Target, a CENP-V/GFA domain-containing protein from Phyllobacterium: MKKPVFKRLEGGCACNHVRYRLERSPMIVHCCHCHSCQRLSGSAFSINAMIETDQITLIGDGAPTALEDDPLMHRCPKCLLPLWGNHPMIGKAIAFVRVGNLDKADHLIPEVHYHTASKLPWVSIPQNVPTFEHGNEGDSLMDKEAQSRLNTKLERSELPPDRVD

Starting minibinder, 65 residues: SRLEKLLEEAREILKNQGLALTNKEMDKEIKKFLRKHIGKIGIDGIIKIRQEFLETFNEMQRAKQ

The predicted pose of the binder on its target:
Amino acid sequence: MKKPVFKRLEGGCACNHVRYRLERSPMIVHCCHCHSCQRLSGSAFSINAMIETDQITLIGDGAPTALEDDPLMHRCPKCLLPLWGNHPMIGKAIAFVRVGNLDKADHLIPEVHYHTASKLPWVSIPQNVPTFEHGNEGDSLMDKEAQSRLNTKLERSELPPDRVD
Amino acid sequence: SRLEKLLEEAREILKNQGLALTNKEMDKEIKKFLRKHIGKIGIDGIIKIRQEFLETFNEMQRAKQ
Repeated sequence: MKKPVFKRLEGGCACNHVRYRLERSPMIVHCCHCHSCQRLSGSAFSINAMIETDQITLIGDGAPTALEDDPLMHRCPKCLLPLWGNHPMIGKAIAFVRVGNLDKADHLIPEVHYHTASKLPWVSIPQNVPTFEHGNEGDSLMDKEAQSRLNTKLERSELPPDRVD
Repeated sequence: SRLEKLLEEAREILKNQGLALTNKEMDKEIKKFLRKHIGKIGIDGIIKIRQEFLETFNEMQRAKQ
């Protein structure tokens, strides 16, 4: 019987200028139904894969950039497609990768849905997947390995945002 | 809720440190507090706790002006 092996997932922007590879499986994959994510995606929700930023390897010469008015969203500098973001309260060591940009996005199955208070009413969520009207204010949904990965990055990084003083 | 109690505890931790608390000392307190709870709370709880620490610290700094 074969053990499952994580195959590193590749993705990129719409114009092929920025290409990347995820070196590890995400800590958790979620769908966000908030209005901001609906607008940013032009869709019912965004799908984000939470991973250490240093586990994203650029392929070739293209690198993402951030725009002045959205400094935590990393985009292709040519086509402007959002690729991944950081959260100011988590820090730059953790990335939220836009799953829809992956070549094999169907390999990442969402484990939780957030902000269902603004979910479009015709979108159905599988009954076995946790949902929250806003965020998960209860127990963690990450397994022990994922929690350890997050804790390591939080302990090593200076706390958010950039300090205000 | 459990999160609301943690947010109250976070505020108390900083208030008990007094107005001389530095950014570096605040960072240490946040990490210490989160180590006690990080395996037990979700990412949104972590975000809210860190946000509460920062907001409380900034309020204390403004009170010095």

The site consists mostly of target loops: His87, Met89 and Ile90, the stretch from Gly135 to Ser140, and the stretch from Ser157 to Pro161. A helical segment contributes Gln147, Leu150, Asn151, Leu154 and Glu155, and strands contribute Met50 and Tyr114. The binder has three helices and engages the site mainly through the second and third. All structures here are predictions, and every outcome is computed from the modelled interface rather than measured. Each mutant carries replacements in the binder and is compared with the reference, the best design up to that point.

Isoleucine 43 to alanine, combined with isoleucine 46 to serine, is strongly disfavored by the calculation. Both positions are in helix 3, where Ile43 rests against target Met50 and Ile90, and Ile46 grazes target Ile90, Leu150 and Leu154. The mutant cannot be placed reliably on the target. Loss of hydrophobic bulk is a plausible cause, though the share of each replacement is unknown.

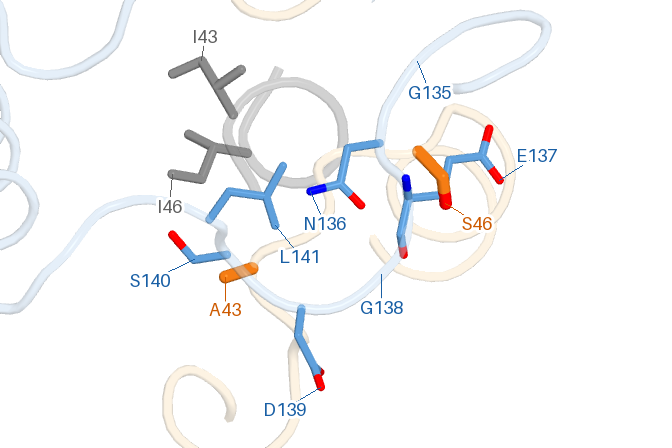
Isoleucine 43 to alanine and isoleucine 46 to serine, overlaid on the reference pose near target Gly135 to Leu141, with old side chains gray, new ones orange and target residues blue. The close-ups each come from a single predicted structure, whose polar contacts are dashed; a bond that most other predictions lack is treated as absent in the text.

Aspartate 27 to glutamine is favored, and this mutant becomes the reference. In helix 2, Asp27 lies against target Leu159 and hydrogen-bonds to its backbone. Gln27 keeps the bond and now packs against target Glu158, a neighbor that probably suits a neutral amide better than another negative charge. Binder Asn23 also gains contact with target Pro161, and binder Arg50 with target Leu154.

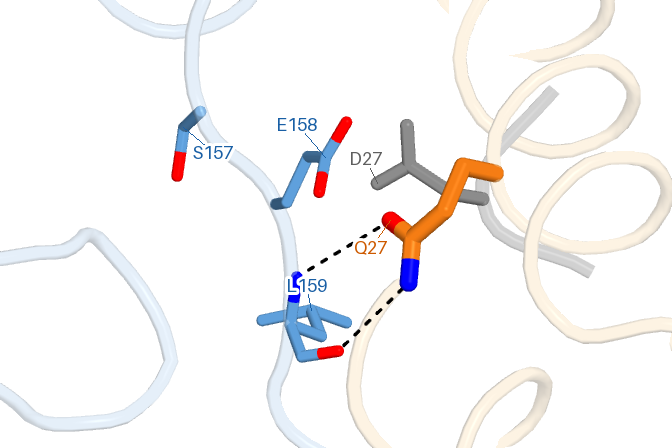
Aspartate 27 to glutamine, with target Ser157, Glu158 and Leu159.

The calculation disfavors glutamine 27 to aspartate together with leucine 54 to phenylalanine. Asp27 touches target Leu159 but lacks the backbone hydrogen bond and the contact with target Glu158. In helix 3, Phe54 retains target Met89 and Leu159 while trading Pro161 for Pro160. Undoing the previous gain may be explanation enough, so the effect of the aromatic ring is unresolved.

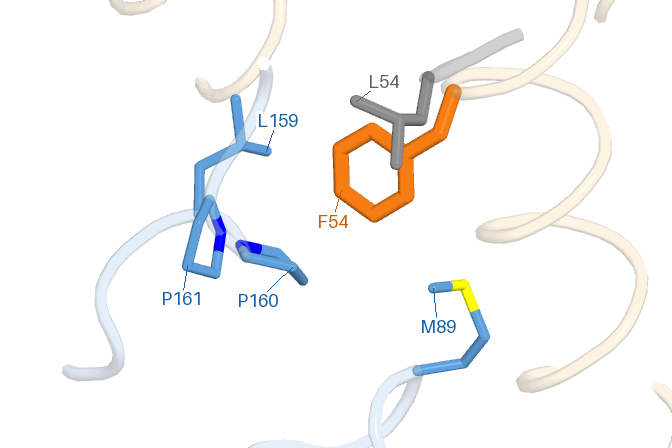
Leucine 54 to phenylalanine, with target Met89, Leu159, Pro160 and Pro161.

Isoleucine 46 to methionine is disfavored by a wide margin. Ile46 only brushes target Gln147, Leu150 and Leu154, whereas Met46 settles against Leu154. The closer contact does not account for the loss. One possibility is that a compact, branched hydrophobic side chain supports the local structure better than a long, flexible one.

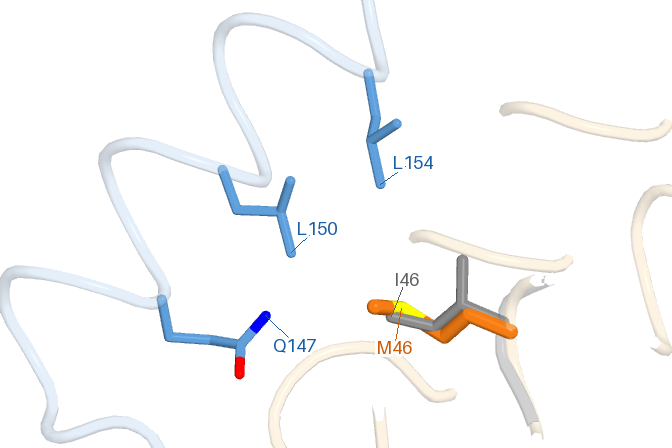
Isoleucine 46 to methionine, with target Gln147, Leu150 and Leu154.

With leucine 3 to phenylalanine, the calculation shows no appreciable preference, and the reference stays. Either side chain, near the start of helix 1, leans on target Glu137. Elsewhere, binder Gly39 gains backbone hydrogen bonds to target Ser140 and Gln147, while contacts with target Pro161 and Asp162 are lost. The position seems to accept a ring without profiting from it.

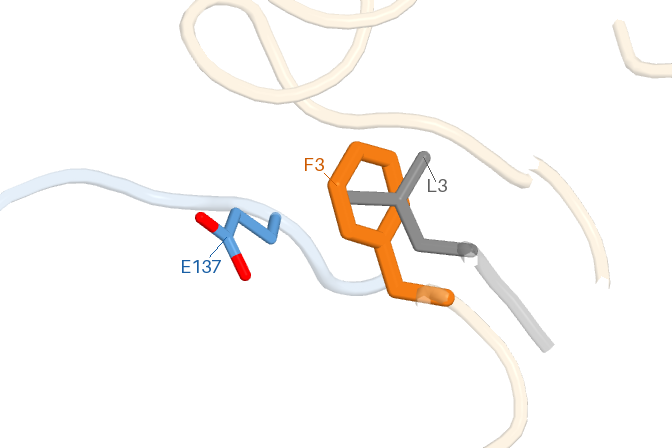
Leucine 3 to phenylalanine, with target Glu137.

Asparagine 23 to tyrosine is disfavored. Like Asn23, the helix 2 tyrosine contacts target Pro161, and it adds hydrogen bonds to the target backbone at Leu159 and Pro160. However, binder Asp44 loses its backbone-to-backbone bond with target Asn136, and binder Arg50 and Leu54 lose packing against target Leu154 and Leu159, respectively. The local gain may come at the expense of the wider fit.

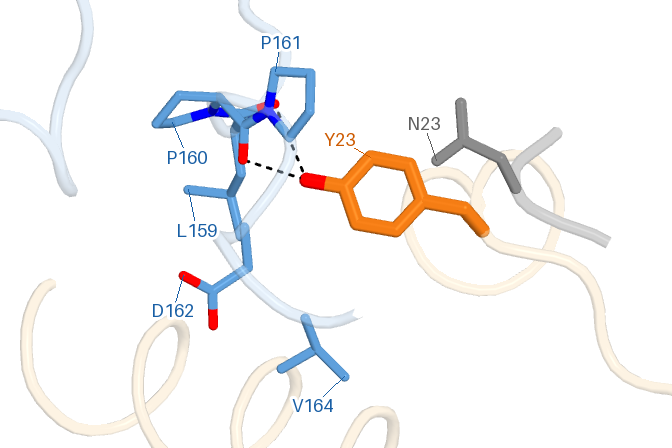
Asparagine 23 to tyrosine, with target Leu159, Pro160, Pro161, Asp162 and Val164.

A mutant pairing isoleucine 47 to leucine with arginine 50 to histidine is heavily disfavored. In helix 3, Leu47 keeps target His87 and Met89 but gives up Ile90. Arg50 spans target Leu154 and Leu159 and hydrogen-bonds to Ser157 and the Met89 backbone, whereas His50 merely rests on Met89. The pose shifts, and binder Gln27 loses its bond to target Leu159. Histidine is probably too short to bridge these segments, although the leucine may also contribute.

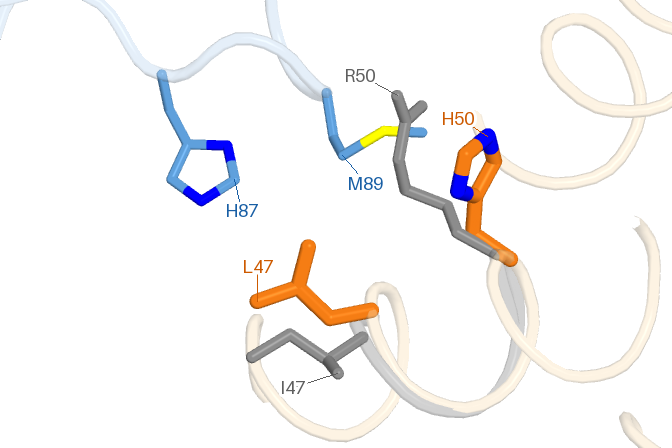
Isoleucine 47 to leucine and arginine 50 to histidine, with the old binder overlaid on the new pose beside target His87 and Met89.

Methionine 26 to lysine plus glutamine 65 to tyrosine is also strongly disfavored. Met26, in helix 2, lightly touches target Leu159, and the terminal Gln65 lightly touches target Asp165; neither new residue keeps a consistent contact. Packing by other binder residues against target Leu154, Leu159 and Pro161 is lost too. A charge near the hydrophobic Leu159 could be responsible, but the replacements are not tested separately.

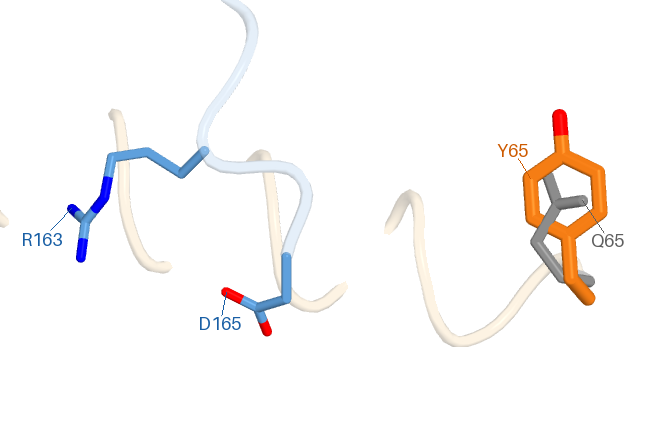
Glutamine 65 to tyrosine, with target Arg163 and Asp165.

The calculation weighs heavily against isoleucine 38 to valine with glycine 42 to asparagine. Val38, in helix 2, preserves the contact with target Asn151 and adds Gln147. Gly42, in the loop before helix 3, pairs its backbone with target Gly138, while Asn42 bonds to the target backbone at both Asn136 and Gly138. Yet binder Asp44 and Gly45 lose their backbone pairing with target Asn136. A side chain at 42 may crowd this close approach, though the valine's role is not isolated.

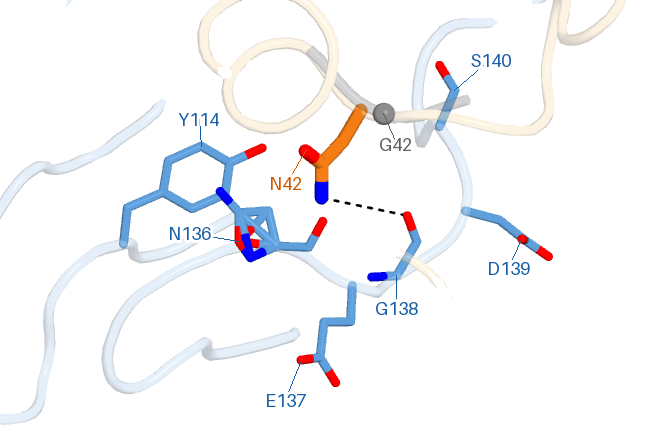
Glycine 42 to asparagine, with target Tyr114 and Asn136 to Ser140.

Isoleucine 38 to lysine, made alongside isoleucine 41 to histidine, is markedly disfavored. Lys38 exchanges firm packing against target Asn151 for glancing contact with Ser148 and Asn151. His41, like the isoleucine before it, only skims the target loop from Gly138 to Ser140. The backbone pairing of binder Asp44 and Gly45 with target Asn136 again disappears, suggesting that one or both isoleucines help shape the binder's turn.

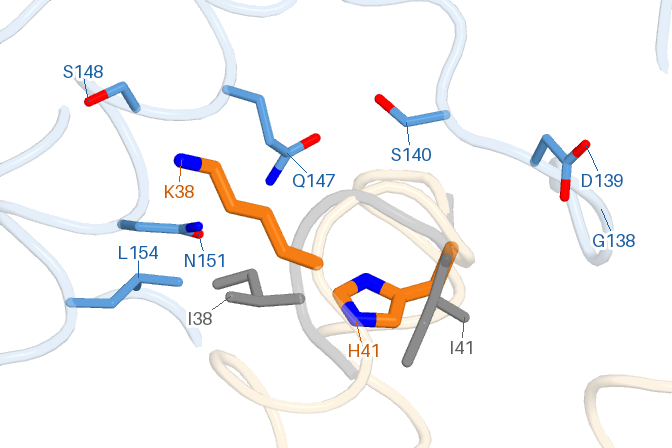
Isoleucine 38 to lysine and isoleucine 41 to histidine, with target Gly138 to Ser140, Gln147, Ser148, Asn151 and Leu154.

Glutamate 8 to lysine with glutamate 55 to aspartate is favored, and both replacements enter the reference. Neither position, in helices 1 and 3 respectively, contacts the target consistently before or after. Binder Arg50 gains a hydrogen bond to the backbone of target Ser157. Any benefit is presumably indirect and cannot be assigned to either replacement.

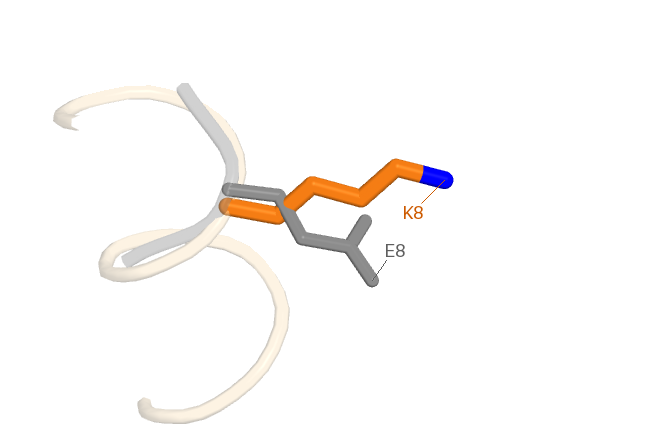
Glutamate 8 to lysine, with no target residue near enough to draw.

Glutamine 17 to proline is disfavored by the calculation. This helix 1 position has no lasting contact with the target in either form, but binder Ile30 loses target Leu159, and binder Arg50 loses its bond to the target Ser157 backbone. Proline lacks the amide hydrogen that helices rely on, so a distortion may be passed along to the interface.

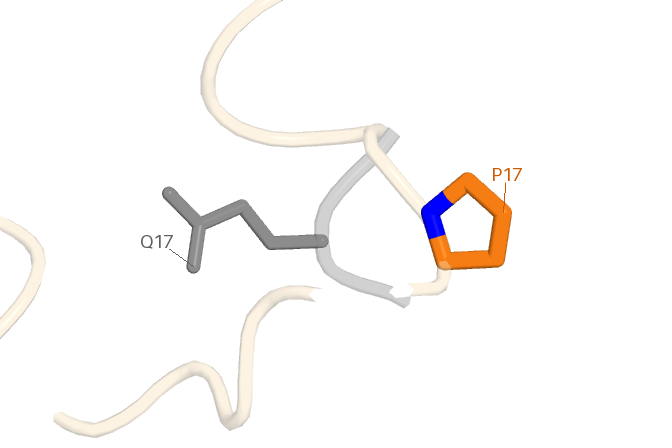
Glutamine 17 to proline, with no target residue near enough to draw.

Arginine 50 to serine is strongly disfavored. Arg50 hydrogen-bonds to target Met89 and Ser157 while lying along Met89, Leu154 and Leu159; Ser50 makes only faint contact with target Met89 and Pro160. This single replacement shows that the arginine matters in its own right, probably because it combines a long aliphatic stem with a tip that donates several hydrogen bonds.

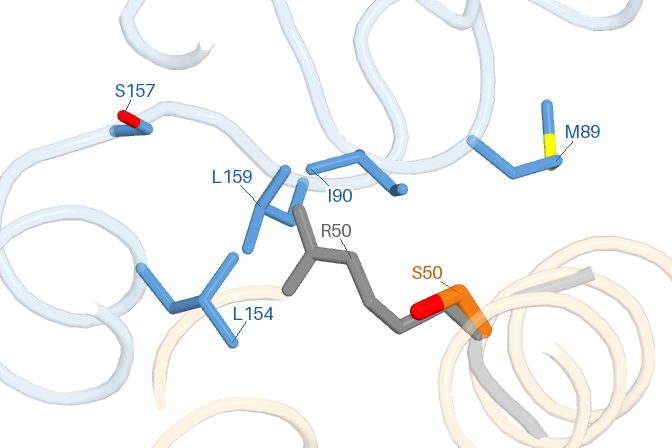
Arginine 50 to serine, with target Met89, Ile90, Leu154, Ser157 and Leu159.

The calculation favors lysine 15 to glutamate together with isoleucine 30 to alanine, and this mutant is the new reference. Position 15, in helix 1, remains out of steady contact with the target. In helix 2, Ala30 largely gives up the isoleucine's contact with target Leu159, but binder Met26 and Gln27 now pack against that leucine, and binder Lys31 bonds to the target Ser157 backbone. The smaller residue may let the helix sit closer, although the charge reversal at 15 could also contribute.

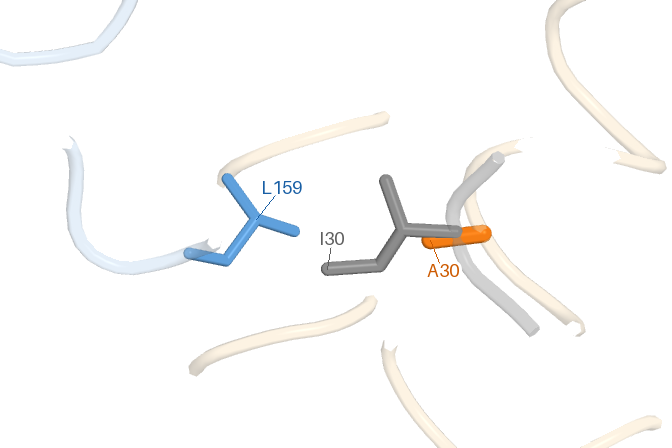
Isoleucine 30 to alanine, with target Leu159.

Lysine 40 to valine is sharply disfavored. Lys40, at the end of helix 2, pairs with target Ser140 through its backbone, and the mutant yields no dependable binding pose. Valine has the same backbone atoms, but its branching may discourage the conformation that this bond requires.

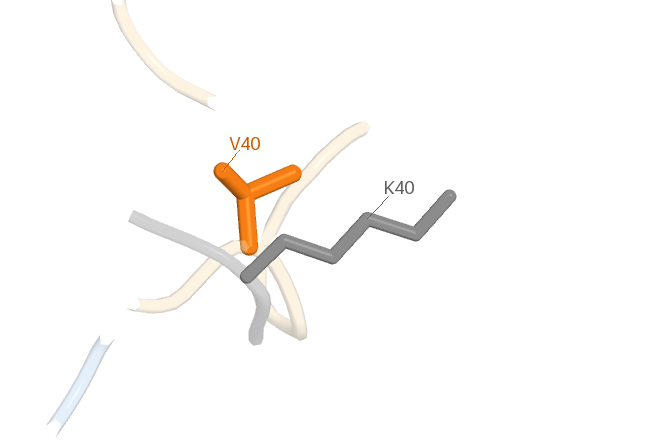
Lysine 40 to valine, overlaid on the reference pose, with no target residue near enough to draw.

Arginine 2 to isoleucine combined with lysine 31 to arginine is strongly disfavored as well. In the reference, Arg2 of helix 1 forms a salt bridge with target Asp139 and bonds to the Gly138 backbone. Lys31 of helix 2 lies against target Glu155 and bonds to the backbone of Glu155 and Ser157. The mutant's placement is uncertain. Isoleucine cannot supply the polar interactions of Arg2, but the bulkier tip at 31 may also interfere.

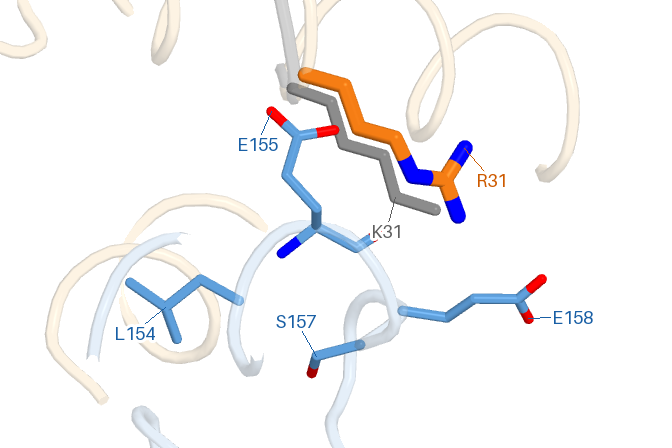
Lysine 31 to arginine, overlaid on the reference pose beside target Leu154, Glu155, Ser157 and Glu158.

For glutamine 27 to tryptophan, the calculation is decidedly unfavorable. Trp27 covers target Leu159 and Pro160 but forfeits the Glu158 contact and the hydrogen bond to the Leu159 backbone. Binder Met26 also loses target Leu159. Taken with the aspartate results, this suggests that the position suits a slender, neutral hydrogen-bonding side chain.

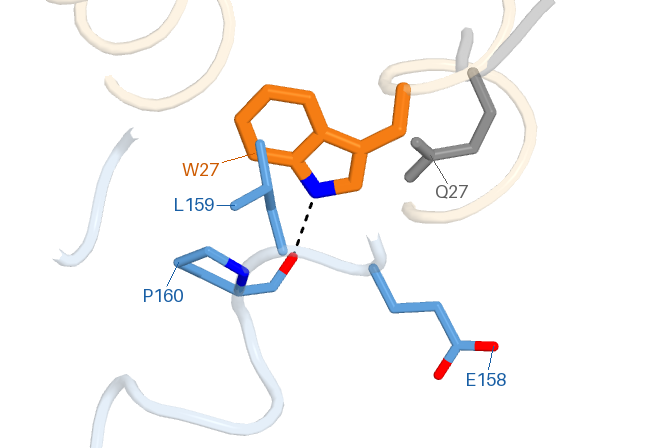
Glutamine 27 to tryptophan, with target Glu158, Leu159 and Pro160.

Glycine 42 to alanine with arginine 50 to lysine is disfavored by a large margin. Ala42 keeps the backbone bond to target Gly138 and adds contact with Asn136, while Lys50 preserves the hydrogen bonds to target Met89 and Ser157. These local contacts do not explain the outcome. Farther away, binder Arg2 loses its bond to target Gly138 and binder Lys31 lets go of target Glu155, so either replacement may subtly disturb the fit.

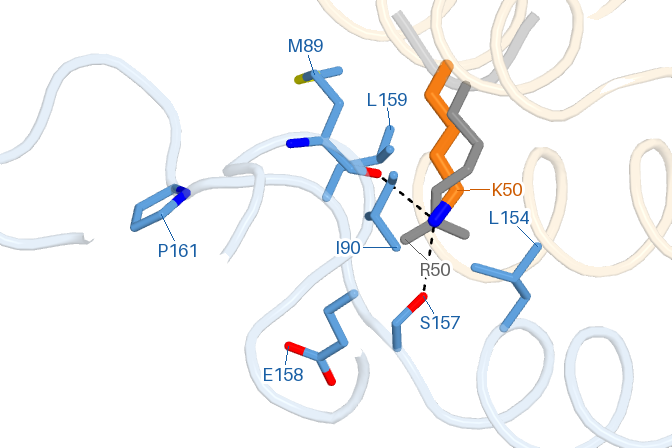
Arginine 50 to lysine, with target Met89, Ile90, Leu154, Ser157 to Leu159 and Pro161.

Arginine 35 to histidine is disfavored. The salt bridge from this helix 2 position to target Glu155 becomes a hydrogen bond, and binder Lys31 loses its bonds to the target backbone at Glu155 and Ser157. A shorter, mostly uncharged histidine is likely a poorer partner for the glutamate.

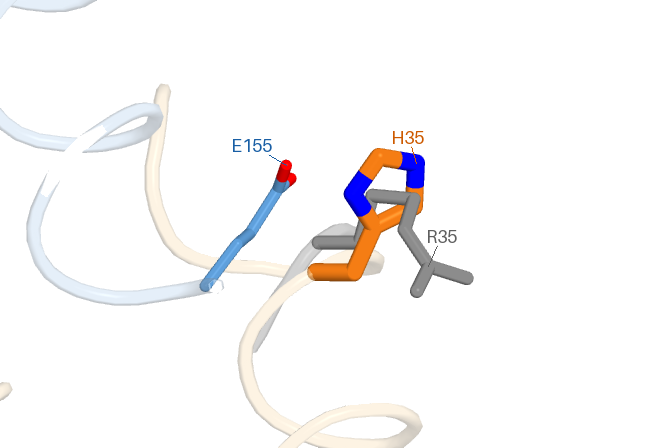
Arginine 35 to histidine, with target Glu155.

The best design overall carries glutamate 8 to lysine, lysine 15 to glutamate, aspartate 27 to glutamine, isoleucine 30 to alanine and glutamate 55 to aspartate. The calculation favors it strongly over the starting design and predicts its interface with confidence.

Final minibinder: SRLEKLLKEAREILENQGLALTNKEMQKEAKKFLRKHIGKIGIDGIIKIRQEFLDTFNEMQRAKQ

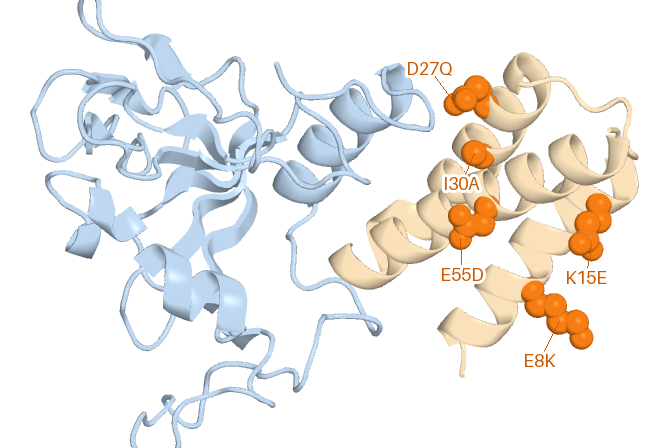
The final complex, with the target pale blue, the binder pale orange and side chains that differ from the start as orange spheres.

The predictions favor a binder that brings hydrophobic side chains, here Ile43 and Ile47, to the target patch around Met89 and Ile90, with isoleucine retained at 46. Binder Arg50 bridges target Met89, Ser157 and Leu159 and is the best residue tried at that position. Target Leu159 is well served by binder Met26 and Leu54, with neutral Gln27 bonding to its backbone and room for a small residue at 30. Long, positive side chains at binder positions 2, 31, 35 and 48 complement the acidic target residues Asp139, Glu155 and Glu137. The binder turn around Lys40, Gly42, Asp44 and Gly45 pairs backbone to backbone with target Asn136, Gly138 and Ser140, and is best left intact along with Ile38 and Ile41, though much of that evidence comes from double mutants.

The predictions argue against aromatic bulk at binder positions 23 and 27, a negative charge at 27, shorter side chains at 35 and 50, methionine at 46, valine at 40 and proline at 17. Added local contacts are no guarantee of better predicted binding, especially when hydrogen bonds to the target backbone are lost elsewhere.